# Tuning a minibinder against MmarC6_1392

The target was the UPF0200 protein MmarC6_1392 from Methanococcus maripaludis: MKLIGITGMPGSGKSAITKLAEKYKIIVVSMGDVVRYETSKQGLRLNPENVGNTAVKLREIHGKEAIAVPCLNYVNEKYKCEDFVIIEGIRSIYEVNYLKKHAELDVIAIHSSPKTRFERLSGRNREDDSNDWNTFVERDERELNFSIGSVISLADYMVVNEGNYMDFMNDLENTFKKVINVI

The starting binder had 68 residues: MKLSEEEKDSLELEKEYLLSLLVRVHGYDEEKAKKFVEKYGLLFMMYEVIYGYEDDEEFKEFVREKLR

Backbone model:
């Protein structure tokens, strides 16, 4: 089984991978799914406090590899017979390093400029005060503090999403085919 | 909860950043935000890394409830 990591800053177009996963019939697992699974195993209701405390507990047990350790166990338990599993929501270089050490992993980063990402996010959500540029920049800074910049910079593949949707989708699919050895 | 010395230093910087976010960007009361960060700072960080604060309505409600 080979793992395929998907990463990118907010508004980069990471959700496009869902369409390719459906087309190629590949299972998608999020880090959030893993934490919810661990929370449920404790017999706890799935609310933000219980899920957040579970994540804290996993960080205490596994350190900076926090969610990656149970993620690999989850995938090996639930999807053992799958040739490929997509892992989305990887934001930590320590989690990438753990997964590469204990499994086969290729990381695909999706990149868009801050201006393009801001325009996309602003067009989607107009309900709250978080649509201004300063709030957007502060969100990017939080993501970078979690080392997503290292994950993107050290990714095995990079796909740029800067305008034309069909060109982006074609590039993403061509990259995806290389990762799953169709090409 | 036993954190490494490096993690403790990083957490203090993240707490300062989180406090600024809650007060300056989201307009929460400073004293309530300080108490929230002291008690829930690590939880907020871990939840933010995994799900994202701005994209999760249940988590926003949790934060709002604790800050009222």
């Amino acid at each position: 089984m080979k793992l395929i990591g998907i990463t990118g800053m907010p508004g980069s177009g990471k959700s496009a991978i869902t369409k390719l996963a459906e087309k190629y019939k590949i299972i998608v697992v999020s880090m959030g799914d893993v934490v919810r699974y661990e929370t449920s195993k404790q017999g706890l209701r799935l609310n933000p406090e219980n899920v957040g405390n579970t994540a804290v507990k996993l960080r205490e047990i596994h350190g900076k590899e926090a969610i990656a350790v149970p993620c690999l166990n989850y995938v090996n338990e639930k999807y053992k017979c799958e040739d490929f599993v997509i892992i989305e929501g990887i934001r930590s270089i320590y989690e990438v390093n753990y997964l590469k050490k204990h499994a086969e992993l290729d990381v695909i980063a999706i990149h868009s400029s801050p201006k393009t990402r801001f325009e996309r996010l602003s067009g989607r959500n107009r309900e709250d005060d978080s649509n201004d540029w300063n709030t957007f920049v502060e969100r990017d800074e939080r993501e970078l503090n979690f080392s997503i910049g290292s994950v993107i910079s050290l990714a095995d593949y990079m796909v740029v999403n800067e305008g034309n949707y069909m060109d982006f989708m074609n590039d993403l699919e061509n990259t995806f085919k290389k990762v799953i050895n169709v090409i | 909860m036993k954190l490494s010395e490096e993690e403790k230093d990083s957490l203090e910087l993240e707490k300062e950043y989180l406090l600024s976010l809650l007060v300056r960007v989201h307009g929460y009361d400073e004293e309530k935000a300080k108490k929230f960060v002291e008690k829930y700072g690590l939880l907020f960080m871990m939840y933010e890394v995994i799900y994202g604060y701005e994209d999760d309505e249940e988590f926003k409600e949790f934060v709002r409830e604790k800050l009222r």

The site combined hydrophobic patches with charged side chains. The binder's second helix and the loop after it lay against target V35, P48, V56, I67 and F146, while acidic binder residues paired with target R59, R139 and R142.

All structures and binding outcomes here were predicted by computer, and none was measured. Each trial made substitutions in the template, meaning the best design up to that point.

## 1. E16R

E16R was computed to be about neutral, and the template stayed. Glutamate at this first-helix position had no steady partner, whereas arginine formed a salt bridge with target E141. Elsewhere, binder E48 lost its backbone hydrogen bond to target R91, which may have offset the gain.

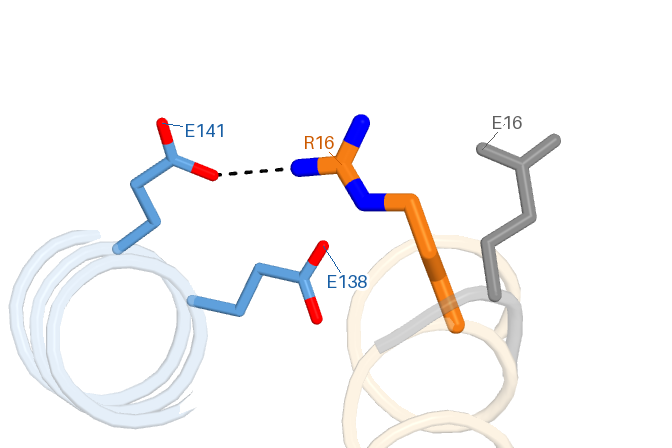
E16R near target E138 and E141, with the old side chain (gray) overlaid on the new pose, the new one in orange and the target in blue. In every panel, a dashed line is a polar contact in that particular model; only those that persist from model to model count as bonds in the text.

## 2. E14T/D55E

The computed effect of E14T/D55E was unfavorable, so neither was kept. Binder E14 had only grazed target N145, and threonine settled against target R142. In the binder's loop, lengthening D55 to glutamate preserved the charge but lost the salt bridge to target R139, suggesting that reach mattered as well as charge.

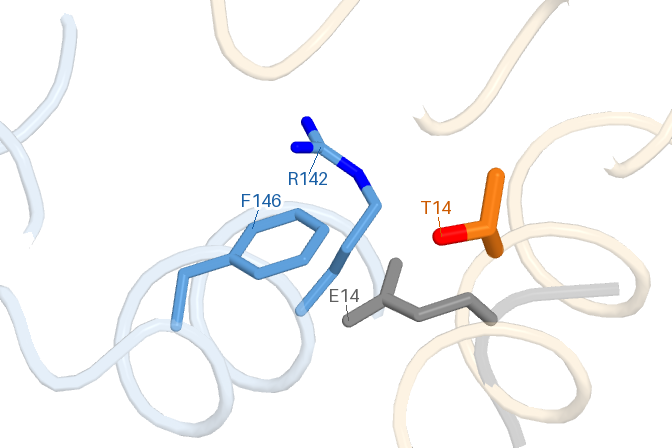
E14T beside target R142 and F146, with the old binder overlaid on the new pose.

## 3. Y51D

Y51D made little computed difference and was set aside. The tyrosine had rested on target G32 and V51 and hydrogen-bonded to the G32 backbone. Aspartate still touched G32 and formed a salt bridge with target R36, apparently an even trade.

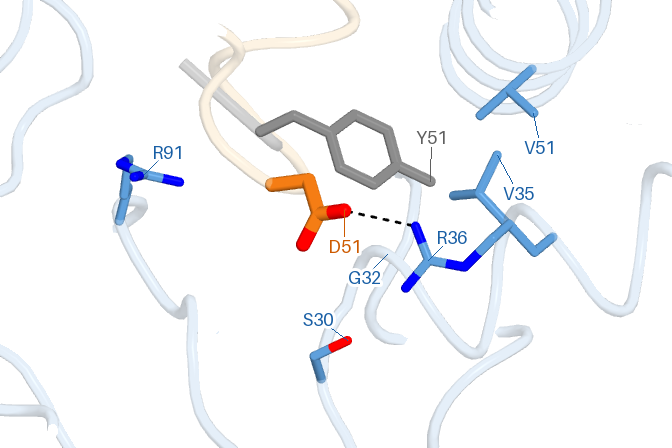
Y51D among target G32, R36 and V51.

## 4. Y17H/L42F/M46L/F62L

Together, Y17H/L42F/M46L/F62L were computed to be strongly unfavorable and were dropped. Binder Y17 had lain against target E141 and R142, binder L42 and M46 against target V56, and binder F62 against target P48 and E49. The variant could not be placed reliably, perhaps because so much packing changed at once.

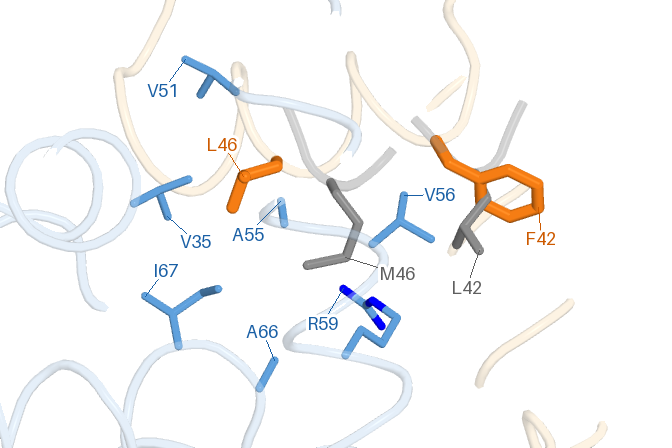
M46L and L42F near target A55, V56 and R59.

## 5. L21F/F62Y

L21F/F62Y came out as unfavorable in the computation, leaving the template unchanged. Binder L21 had brushed target E138 and R142, while binder F62 covered target P48 and E49. The substitutions added bulk and a hydroxyl, respectively, but the resulting pose was too uncertain to show what either did.

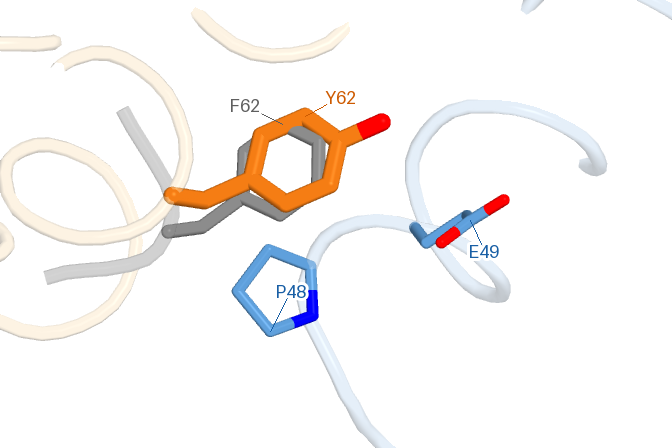
F62Y beside target P48 and E49.

## 6. Y47T/E48S

Y47T/E48S was computed to be favorable and became the template. Threonine gave up the tyrosine's contacts with target P48 and V51, only skimming target G52. Serine kept the backbone hydrogen bond to target R91 and the contact with target F146, and replaced a salt bridge to target R142 with a hydrogen bond and packing.

Binder E48 had also sat close to the like-charged target E143. Relief of that repulsion was a plausible benefit, though neither substitution was tested alone.

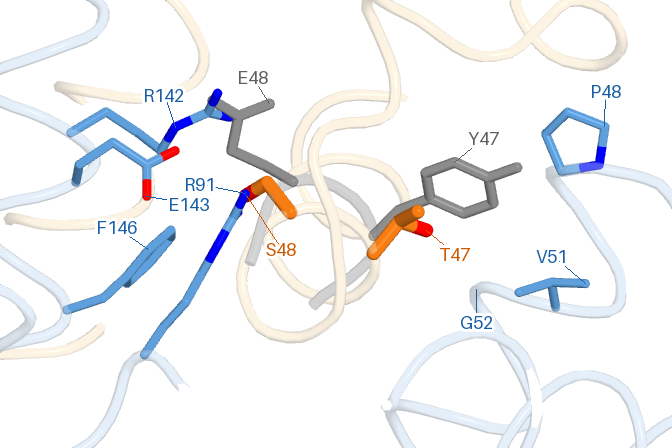
E48S and Y47T with target P48, V51, R91, R142, E143 and F146.

## 7. L21N/M46Y/V49W/Y53A

The computation rated L21N/M46Y/V49W/Y53A highly unfavorable, and the template held. Binder L21 and Y53 had made only glancing contacts, but binder M46 had leaned on target V56, and binder V49 on target F146. Large aromatic rings may have crowded these spots, although no dependable pose emerged to confirm it.

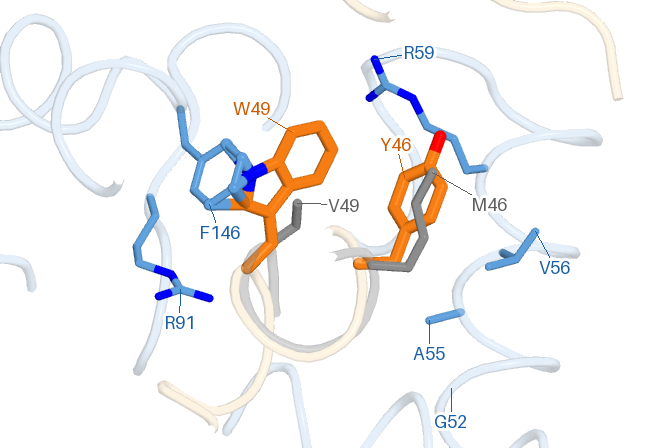
M46Y and V49W near target V56, R59, R91 and F146.

## 8. E14S/E16R/H26R/Y51D

With E14S/E16R/H26R/Y51D, the computed result was favorable, and all four were carried forward. Binder S14 stayed against target R142 without the glutamate's salt bridge. Binder R16 lay along target E138 and paired with target E141, while binder position 26 had no steady contact before or after. Binder D51 exchanged the tyrosine's contact with target G32 for salt bridges to target K14 and R91.

E16R and Y51D had each been neutral on the starting design, where the aspartate paired with target R36. The gain could therefore have come from the altered template, the other substitutions or the combination.

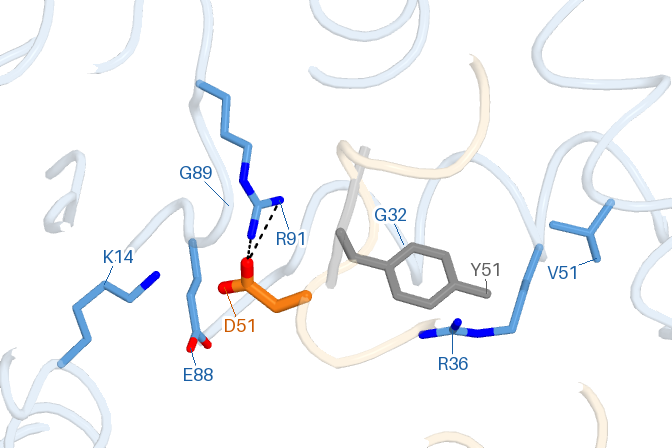
Y51D among target K14, G32, R36 and R91.

## 9. S10T/R16K/S48W/I50S

S10T/R16K/S48W/I50S was computed to be probably unfavorable and was not adopted. Binder T10 preserved the serine's contacts with target N145 and F146, and binder W48 added packing against target R91 and R142. However, binder K16 lacked the salt bridge to target E141, and binder S50 hardly reached target G32, where isoleucine had rested. Those losses may have outweighed the added packing.

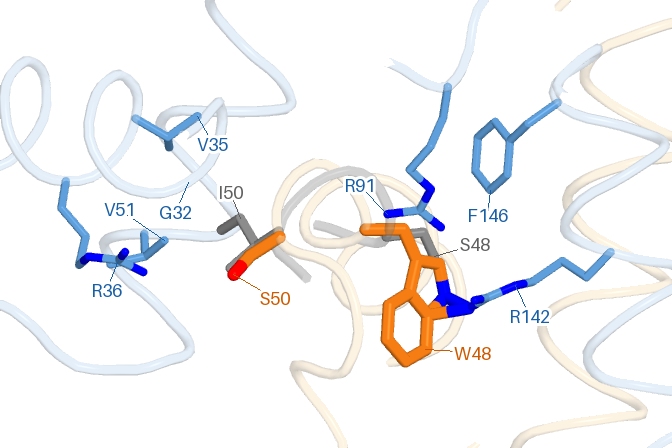
S48W and I50S near target G32, R91, R142 and F146.

## 10. F44H/F62W

A strongly unfavorable computed outcome ruled out F44H/F62W. Binder F44 had rested on target R142, and binder F62 on target P48 and E49. The more polar histidine or the bulkier tryptophan might have fitted poorly, but without a trustworthy pose the cause remained open.

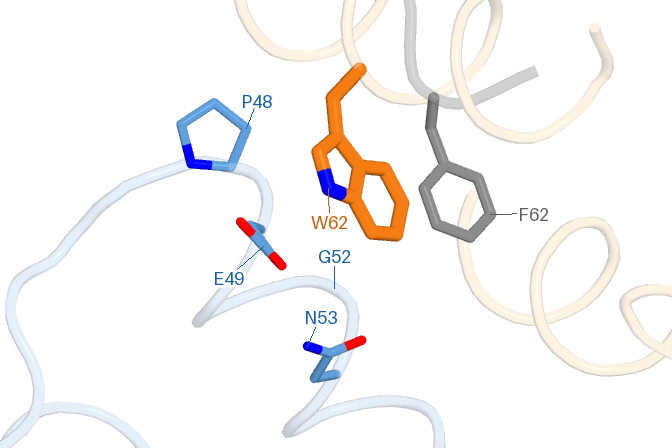
F62W near target P48 and E49, with the old binder overlaid on the new pose.

## 11. D9K

D9K was computed to be favorable and joined the template. Both side chains only brushed target N145, so direct contacts did not explain the result. Elsewhere, binder L43 gained contact with target P48, and binder V49 with target V35. A subtle repositioning or a longer-range effect of the charge reversal may have contributed.

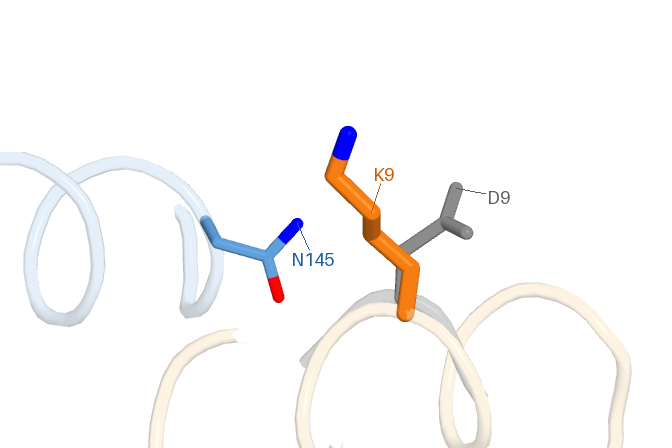
D9K beside target N145.

## 12. L13A/S20E

L13A/S20E was markedly unfavorable by computation and was discarded. Alanine touched target E141 and R142 but lost the leucine's contact with target N145. Binder S20 had sat against target T135 and hydrogen-bonded to target E138, whereas glutamate scarcely reached T135. Less hydrophobic packing and an acid near E138 were both plausible costs.

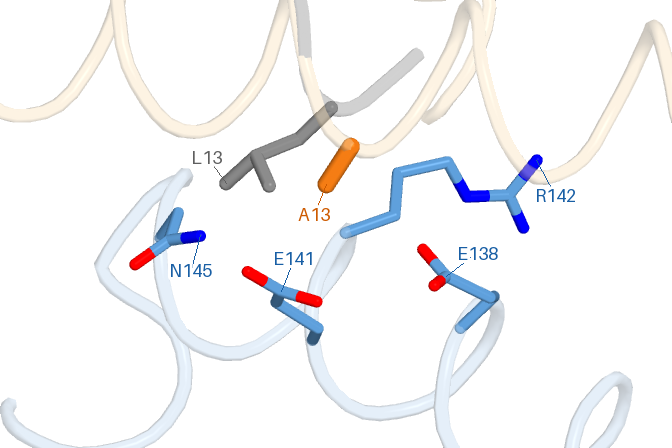
L13A among target E141, R142 and N145.

## 13. S14V/S48L/I50D/K60S

The template also outlasted S14V/S48L/I50D/K60S, which was computed to be very unfavorable. Binder V14 and L48 both lay against target R142 and F146, but the hydrogen bond from binder S14 to R142 disappeared. Binder D50 replaced isoleucine's packing with hydrogen bonds to target S30 and G32 and a salt bridge to target R36. K60S removed a salt bridge to target D128. The new polar contacts may not have repaid these losses and the cost of stripping water from aspartate.

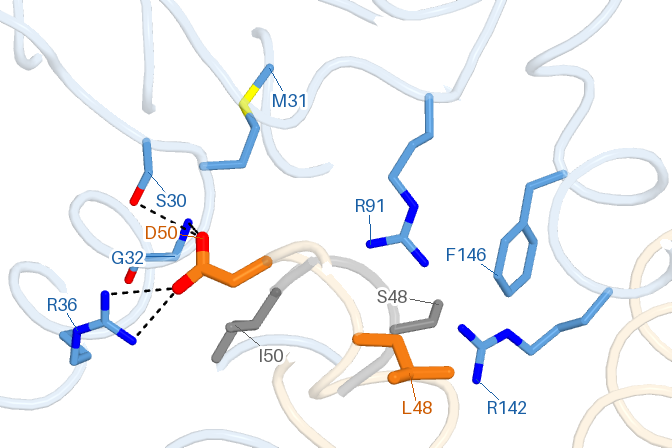
I50D and S48L with target S30, G32, R36, R142 and F146.

## 14. E7Y/R16N/G52H/D56Y

E7Y/R16N/G52H/D56Y was computed to be sharply unfavorable and was not kept. Binder E7, R16 and D56 had formed salt bridges with target R59, E141 and R36, respectively. All were lost, although binder Y7 hydrogen-bonded to R59 and packed against it. Binder position 52 remained marginal, and the pose shifted. The missing charge pairs were a likely cause.

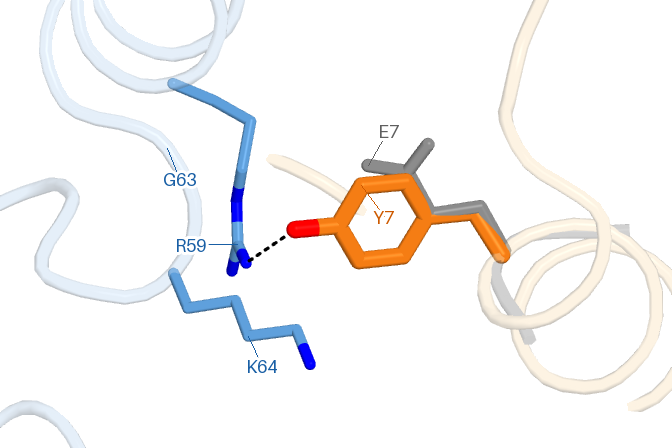
E7Y near target R59, G63 and K64.

## The resulting design

The best design came from trial 11 and carried D9K/E14S/E16R/H26R/Y47T/E48S/Y51D: MKLSEEEKKSLELSKRYLLSLLVRVRGYDEEKAKKFVEKYGLLFMMTSVIDGYEDDEEFKEFVREKLR

Its predicted binding ranked far above that of the start, with a confidently modelled interface.

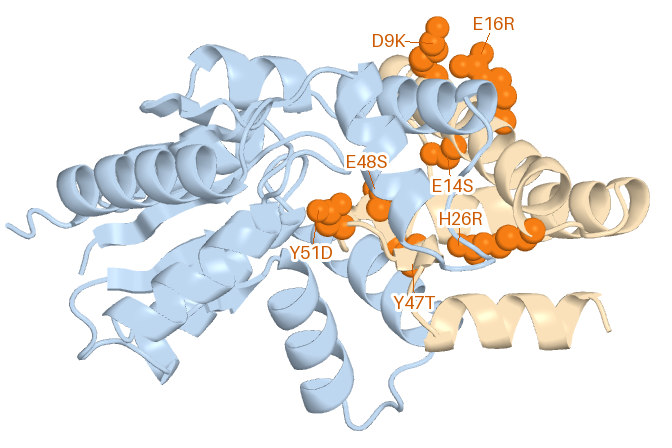
The final complex, with the target in pale blue, the binder in pale orange and the substituted side chains as orange spheres.

## What this target wants

The predictions favored a hydrophobic center: binder M45 on target F146, binder M46 on target V56, binder V49 on target V35 and I67, and binder I50 on target G32. Binder L43, F59 and F62 gathered around target P48.

Around that center, they favored complementary charges, with binder E7, R16, D51, E54, D56 and K60 meeting target R59, E141, K14, R139, R36 and D128, respectively. Small polar serines suited binder positions 10, 14, 20 and 48. Lysine at binder position 9 gave the only gain isolated to one substitution.

The predictions argued against bulky residues at binder positions 48 and 49, polar ones at 50, trimming binder L13, replacing binder M46 or F62, and removing several salt bridges together. Each of these cautions came from combined substitutions, so no single change could take the blame.